The target was holo-[acyl-carrier-protein] synthase from Betaproteobacteria.

Target sequence: MIFGIGTDIVEIQRIEKIFSKFNNRFAKKILSKKEYEAFQISNAPAHFLAKRFAAKEAVAKALGLGFRDPISFHGIEVDHNDLGAPFFKFNAQISKFLDQKKINKCHLSISDEKNIASAFVVLEV

Starting minibinder sequence: MKKIEDLTDEEFKKLLEQKGLRIMIFDLKDEELADEFDEEWLGRDDDEPFTEKQKKVMKKAFEDAGITEKIIYEALKDR

This is the structural model for those sequences.
Amino acid sequence: MIFGIGTDIVEIQRIEKIFSKFNNRFAKKILSKKEYEAFQISNAPAHFLAKRFAAKEAVAKALGLGFRDPISFHGIEVDHNDLGAPFFKFNAQISKFLDQKKINKCHLSISDEKNIASAFVVLEV
Amino acid sequence: MKKIEDLTDEEFKKLLEQKGLRIMIFDLKDEELADEFDEEWLGRDDDEPFTEKQKKVMKKAFEDAGITEKIIYEALKDR
Repeated sequence: MIFGIGTDIVEIQRIEKIFSKFNNRFAKKILSKKEYEAFQISNAPAHFLAKRFAAKEAVAKALGLGFRDPISFHGIEVDHNDLGAPFFKFNAQISKFLDQKKINKCHLSISDEKNIASAFVVLEV
Repeated sequence: MKKIEDLTDEEFKKLLEQKGLRIMIFDLKDEELADEFDEEWLGRDDDEPFTEKQKKVMKKAFEDAGITEKIIYEALKDR
């Protein structure tokens, strides 16, 4: 059974404009500590940031809360499995919230082009 | 309901954590205000109090983004 769905689309040029000026201060607003480590070795920093932002916005929408407590950018982490497929990791507070809602599967798909990044999230109970 | 100018530094910080990135990336219509918002939020050290200039810029940005006092109340109340 589907609990919720969320999508977000981000213009990479806007991300690049902000990142070119504010660098790590901007990246740290979006990324968890572990994501920031991966970001530092990325060949495409604006795309990296845009994809993470879109993914985190999409799951916040799918939950129906946006970024209201306990949902936060730093509490959501995007990682990749051995096949390169993205998935979410959640901090303890968000994981507890998901358990209370009986959400047991969270599906994530991320796409990007030259100028846009998009993310789609499906939450299952 | 609190007005934007009456928010504490902690309340401003919480509101920015919830809404600041979306405002910065999507919601501001005035390009000069958008650049000013970016400077005053990302240019500050996290440990410093908000200046009166920063509060004024943030107030204008929230208003331009359509963030009403009702929306602020809902964002800041605990559950």

All structures and binding effects described here were computed rather than measured, and they could be mistaken.

## Variant 1: L21Y

Leu21, in the binder's first helix, nestled among target Phe26, Lys29, Ile30, Phe53 and Phe73. Following L21Y, the binder was predicted to bind more weakly than the starting design. No reliable complex emerged, but the larger, hydroxyl-bearing ring probably suited this mostly nonpolar pocket poorly. Leucine was retained.

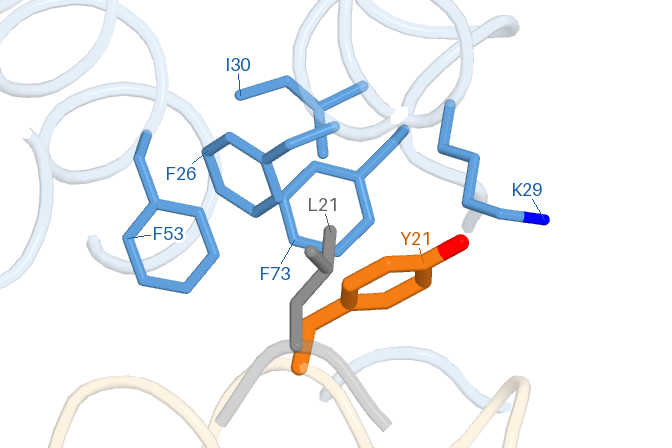
L21Y among target Phe26, Lys29, Ile30, Phe53 and Phe73, with the old side chain gray, the new one orange and target residues blue. Each close-up shows one of several predicted models, with close polar atoms joined by dashes; some don't hold up in repeat predictions, and the text doesn't count them.

## Variant 2: A34S

Ala34, in the binder's second helix, only grazed target Arg14. The computed verdict on A34S was a probable large impairment, and it was dropped. The variant could not be placed on the target with confidence. Serine favors helices less than alanine does, which may have mattered; the faint original contact did not explain so large an effect.

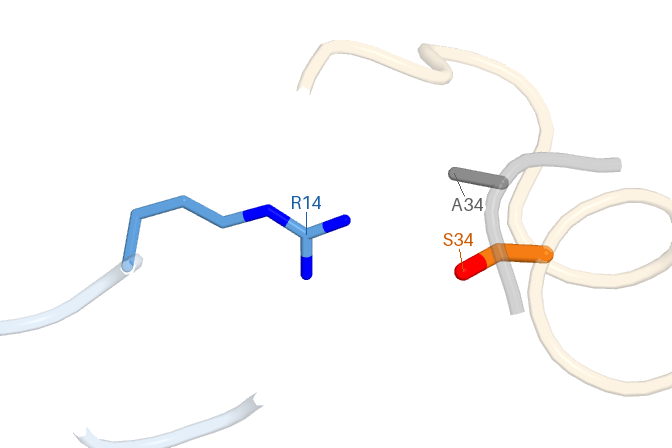
A34S beside target Arg14, with the variant laid onto the earlier design's pose.

## Variant 3: E39M

Binder Glu39, also in helix 2, formed a salt bridge with target Lys21 and rested against target Phe22. Under E39M, interaction was predicted to be strongly disfavored, so glutamate stayed. The binding arrangement became uncertain. Methionine can lie against an aromatic ring but cannot form a salt bridge, suggesting that the charge mattered here.

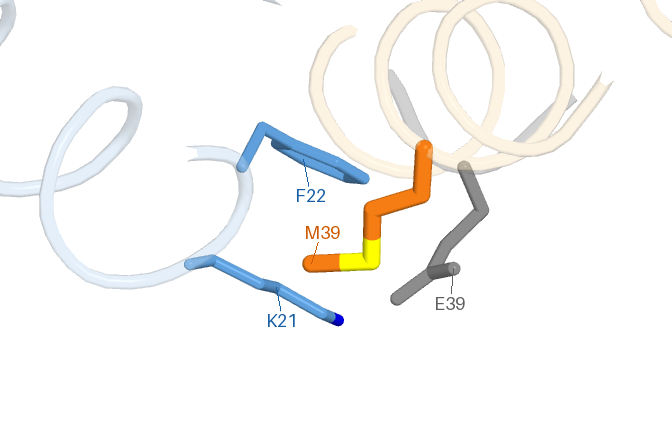
E39M near target Lys21 and Phe22, with the variant laid onto the earlier design's pose.

## Variant 4: L21V

L21V shortened the binder leucine that sat among target Phe26, Lys29, Ile30, Phe53 and Phe73. In the prediction, this variant looked like a worse binder than the running best, still the starting design.

Val21 reached target Ile30, Phe53 and Phe73 but no longer Phe26 or Lys29. Binder Arg22 also lost its salt bridge to target Asp8, and binder Met24 and Asp38 lost their bonds to target Arg14. With both tyrosine and valine disfavored, the pocket seemed matched to leucine's size and shape.

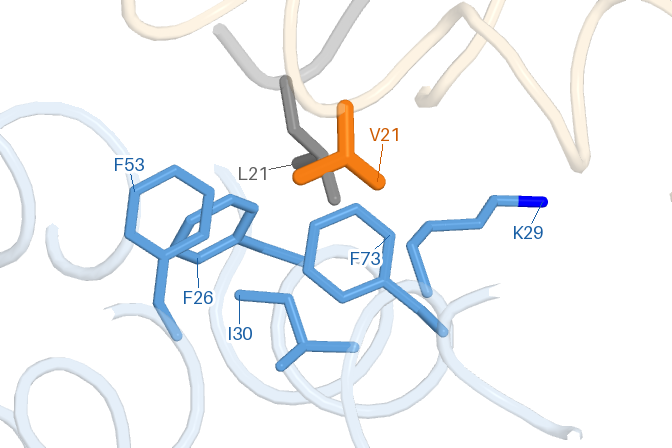
L21V among target Phe26, Lys29, Ile30, Phe53 and Phe73.

## Variant 5: K14L/A34P

This pair replaced binder Lys14 in helix 1, which formed a salt bridge with target Asp69, and binder Ala34, which brushed target Arg14. Modelling suggested that K14L/A34P severely hindered recognition of the target, and neither mutation was kept. No dependable complex was found. Leucine removed a charge and proline may have distorted helix 2, but their effects could not be separated.

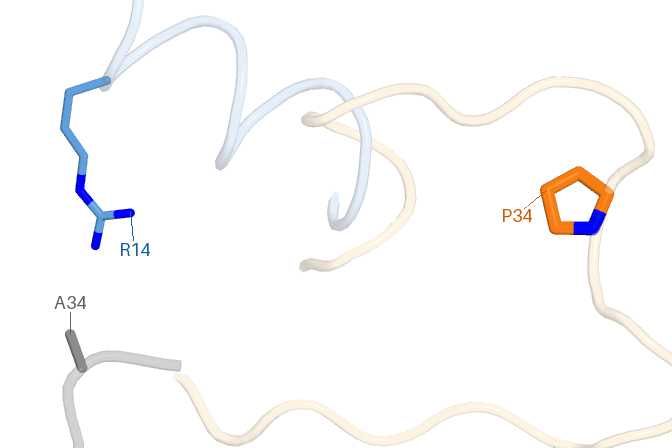
A34P beside target Arg14, with the variant laid onto the earlier design's pose.

## Variant 6: D38E

Binder Asp38, in helix 2, paired with target Arg14 and touched target Phe22. For D38E, predicted binding was higher, and the variant became the running best.

Glu38 kept both interactions, while binder Leu21 lost contact with target Phe53, so the contacts alone did not explain the gain. The extra methylene group may have let the carboxylate meet the arginine with less strain.

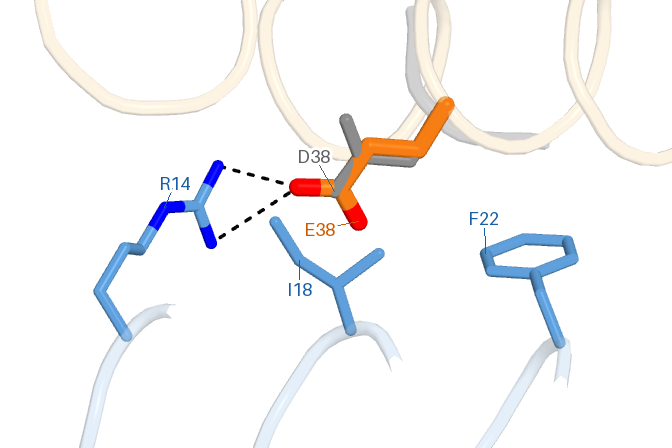
D38E with target Arg14, Ile18 and Phe22.

## Variant 7: W41V

Trp41, in binder helix 2, lay against target Lys29. Following W41V, the binder was expected to bind far more weakly than the running best, and tryptophan stayed. The variant's position on the target was unresolved. An indole ring offers a broad face to lysine's hydrocarbon chain and charged tip, which a small branched side chain probably could not replace.

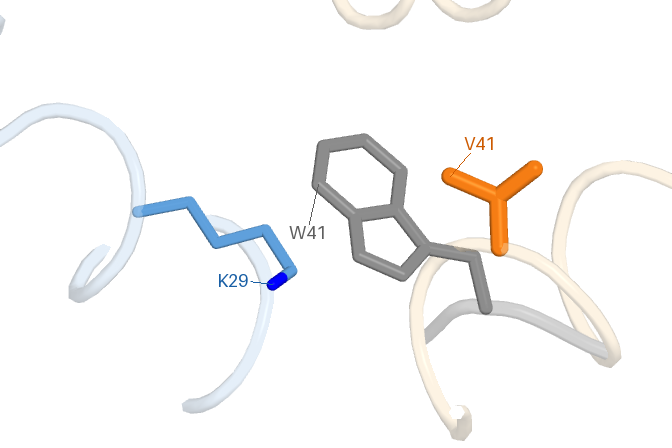
W41V beside target Lys29.

## Variant 8: G43D/D45K

Binder Gly43, at the end of helix 2, made a backbone hydrogen bond to target Arg25, and Asp45 in the following loop formed a salt bridge with the same arginine. The prediction for G43D/D45K was a probable impairment, and the pair was discarded.

Asp43 now touched target Arg25 and paired with its charge, whereas Lys45 found no lasting partner. Elsewhere, binder Gln18 gained contact with target Arg68, and the backbone hydrogen bond to target Arg14 passed from binder Met24 to binder Phe26. Binder Lys14 lost target Asp69, and binder Leu21 lost target Phe26. The new salt bridge apparently did not offset the losses, though neither mutation could be blamed alone.

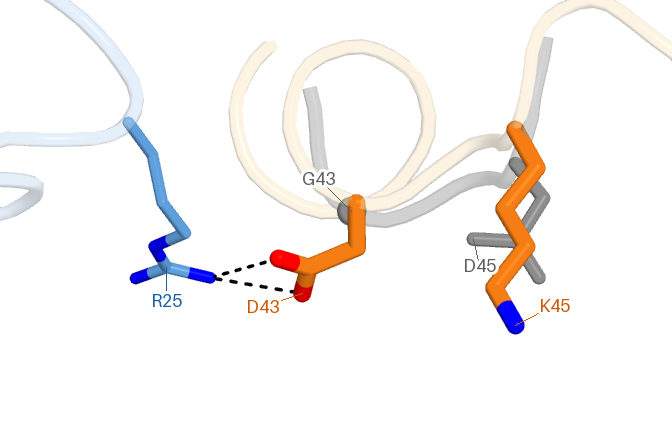
G43D/D45K around target Arg25, with the old binder laid onto the new pose.

## Variant 9: W41N/I71E

Binder Trp41 leaned on target Lys29, while Ile71, in binder helix 4, had no persistent contact with the target. Under W41N/I71E, the modelled interaction was heavily disfavored, and both mutations were left behind. No trustworthy arrangement resulted. Given W41V, losing the indole could have been sufficient, although a charge at position 71 might also have disturbed the binder's fold.

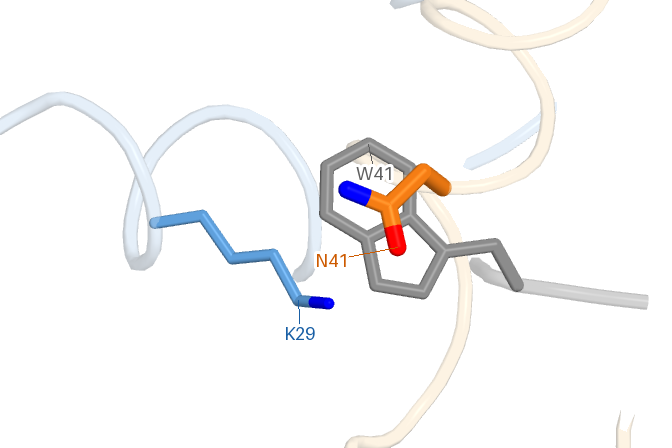
W41N beside target Lys29.

## Variant 10: G43N

G43N added a side chain to binder Gly43, which had a backbone hydrogen bond to target Arg25. As modelled, the variant looked like neither a better nor a worse binder than the running best, so glycine remained. Asn43 preserved the bond and also touched target Phe22, a contact that seemed to add little.

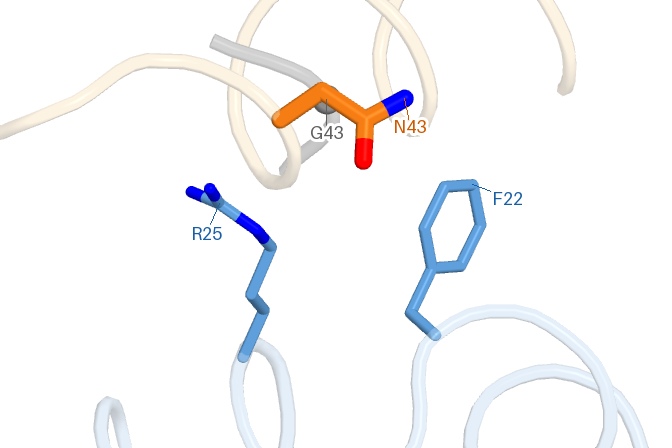
G43N with target Phe22 and Arg25.

## Variant 11: E38V

Binder Glu38 held a salt bridge to target Arg14 and rested on target Phe22. The model suggested that E38V hindered recognition, and it was not adopted.

Val38 still touched the ring but lost the salt bridge. The backbone hydrogen bond to target Arg14 moved from binder Met24 to Ile25, and binder Arg44 lost its own to target Arg25. Depriving Arg14 of an acidic partner was a likely cost.

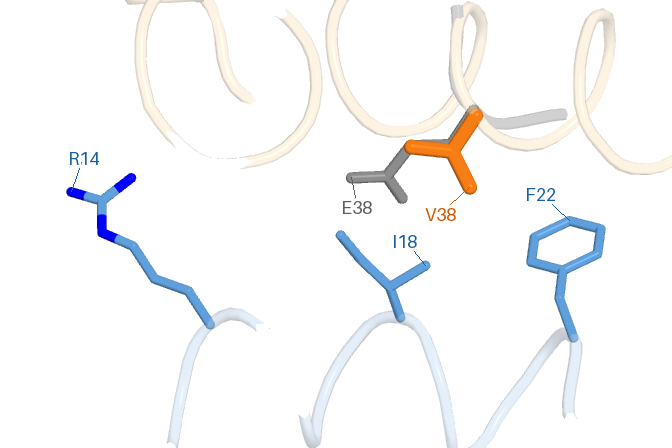
E38V with target Arg14, Ile18 and Phe22.

## Variant 12: I72V

Ile72, in binder helix 4, made no sustained contact with the target. For I72V, computed binding was steady, and the running best was unchanged. Val72 likewise stayed off the interface, which probably explained why removing a methyl group mattered so little.

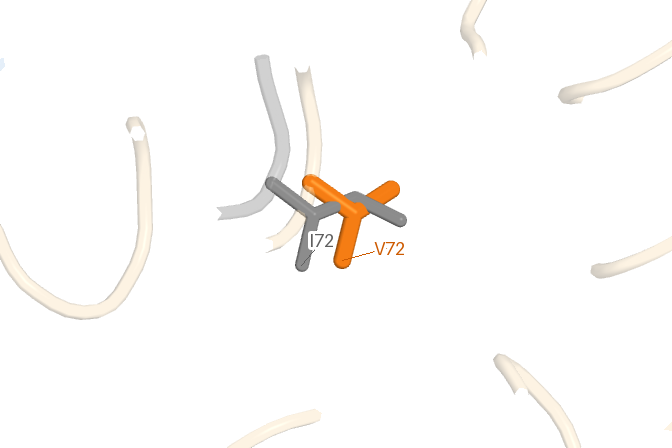
I72V, with no target residue close enough to be drawn.

## Variant 13: E17S/L42Y

Binder Glu17, in helix 1, only skimmed target Phe73. Binder Leu42, in helix 2, fitted against target Phe22, Phe26 and Lys29 and made a backbone hydrogen bond to target Arg25. Following E17S/L42Y, the binder was predicted to bind much more weakly, and the pair was dropped. Its placement could not be established. Crowding by tyrosine at the closely packed leucine site was plausible, but neither mutation was tested alone.

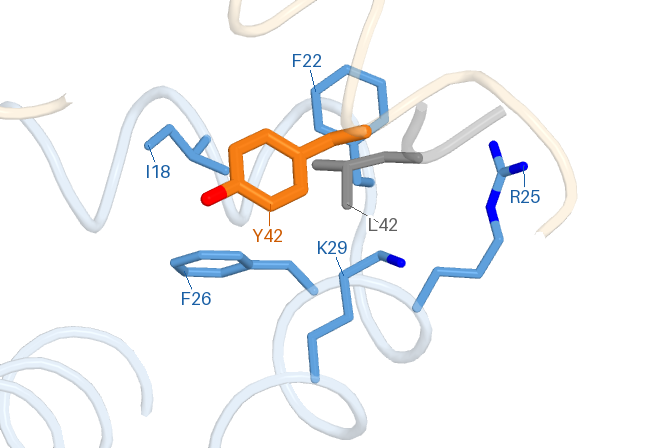
L42Y among target Ile18, Phe22, Arg25, Phe26 and Lys29.

## Variant 14: F26K

The binder's own Phe26, in the loop after helix 1, contacted target Val10 and Phe53. F26K was computed to be a probable improvement, and it joined D38E in the running best.

Lys26 still lay against target Phe53, while forming a salt bridge with target Asp8 and a hydrogen bond to the backbone of target Ile9. Binder Leu21 regained target Phe53, and binder Arg22 settled against target Glu57. Lysine's nonpolar stem and charged tip apparently suited this mixed surface, despite the nearby positive charge of target Lys61.

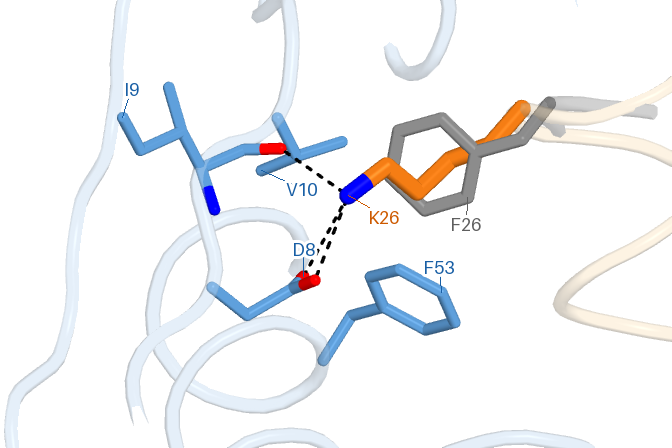
F26K with target Asp8, Ile9, Val10 and Phe53.

## Variant 15: I25A

Ile25, in binder helix 1, was tucked against target Ile15, Phe26 and Phe53. Under I25A, interaction was expected to be greatly disfavored, and isoleucine was kept.

Ala25 reached only target Phe53, probably leaving a gap in the hydrophobic interface. Binder Gln18 gained contact with target Arg68, and binder Lys77 no longer lay near that like charge, but these changes evidently did not compensate.

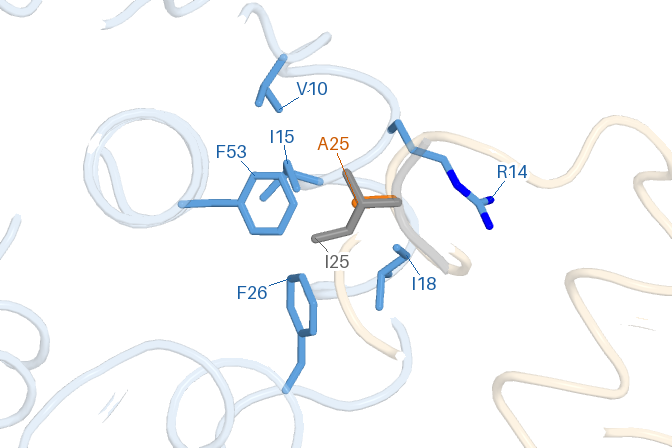
I25A among target Val10, Arg14, Ile15, Ile18, Phe26 and Phe53.

## Variant 16: M24A/E38A

Binder Met24, in helix 1, touched target Ile18 and Phe26 and made a backbone hydrogen bond to target Arg14. Binder Glu38 paired with that arginine and contacted target Phe22. In the prediction, M24A/E38A looked like a better binder than the running best, and replaced it.

Ala24 kept only the backbone bond, and Ala38 scarcely reached target Phe22. However, binder Glu31 gained salt bridges to target Arg14 and Lys17, and binder Asp35 also paired with Arg14. Binder Lys77 no longer approached target Arg68. The smaller side chains may have let helix 2 settle so that other acids served Arg14, a compensation absent with E38V. Neither mutation could be credited individually.

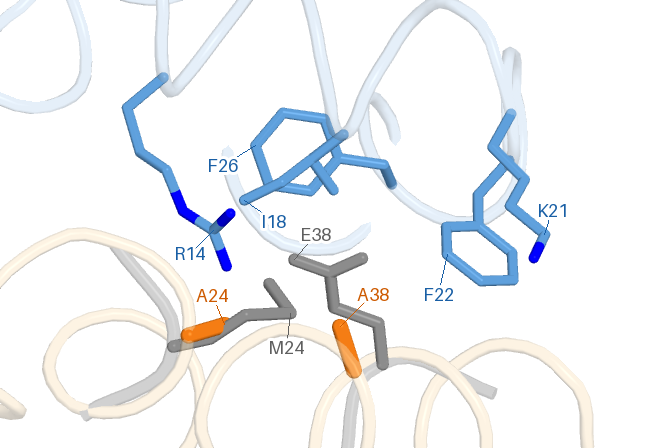
M24A/E38A with target Arg14, Ile18, Lys21, Phe22 and Phe26.

## Variant 17: E74Y

In the running best, Glu74 of binder helix 4 formed a salt bridge with target Arg68. Modelling suggested that E74Y did not appreciably affect recognition, and it was not carried forward. Tyr74 lay against the same arginine, perhaps exchanging the charge pair for a ring contact of similar value.

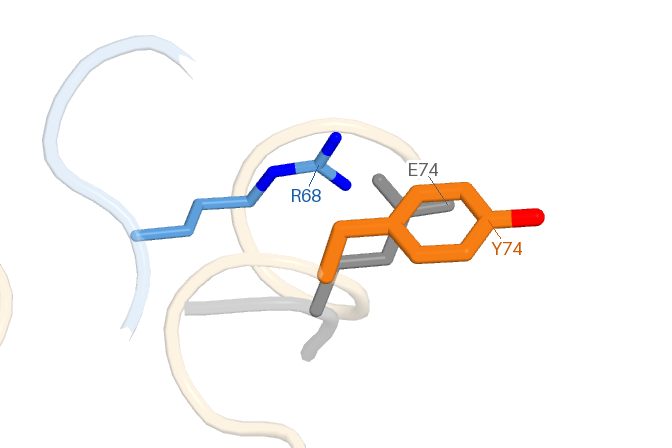
E74Y beside target Arg68.

## The final design and the target's preferences

The best design overall was variant 16: MKKIEDLTDEEFKKLLEQKGLRIAIKDLKDEELADEFAEEWLGRDDDEPFTEKQKKVMKKAFEDAGITEKIIYEALKDR

It differed from the start by M24A/F26K/D38A, position 38 having passed through glutamate, and was predicted to bind far better, in a confidently modelled complex.

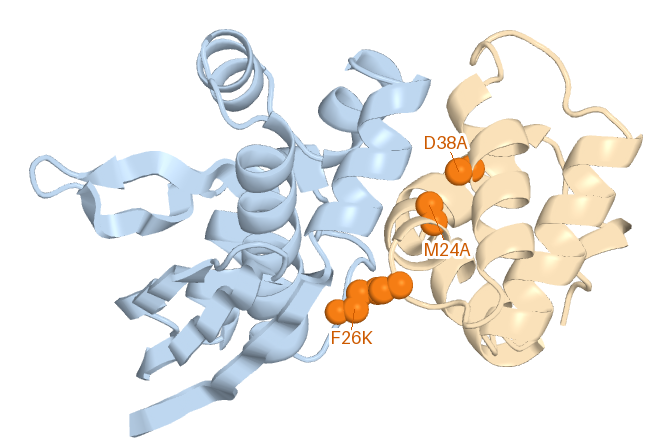
The whole final complex, with the target pale blue, the binder pale orange and side chains that differ from the start as orange spheres.

The predictions favored closely fitting aliphatic side chains against the target's phenylalanine-rich surface: leucine at binder position 21, isoleucine at 25 and, less directly tested, leucine at 42. They also favored tryptophan at 41 against target Lys29, and lysine at 26 reaching target Asp8 and the Ile9 backbone.

Around this core, the preferred design met the target's positive charges with acids. Binder Glu39 paired with target Lys21, binder Glu31 and Asp35 with target Arg14 and Lys17, and binder Asp45 with target Arg25. Alanines at binder positions 24 and 38 were favored together, with other acids engaging target Arg14. G43N, I72V and E74Y made little predicted difference.

The predictions argued against resizing binder Leu21, shrinking Ile25 or Trp41, removing the charge of Glu39, or leaving target Arg14 without an acidic partner. They also favored keeping binder Ala34, where even serine was costly despite the position's slight contact with the target.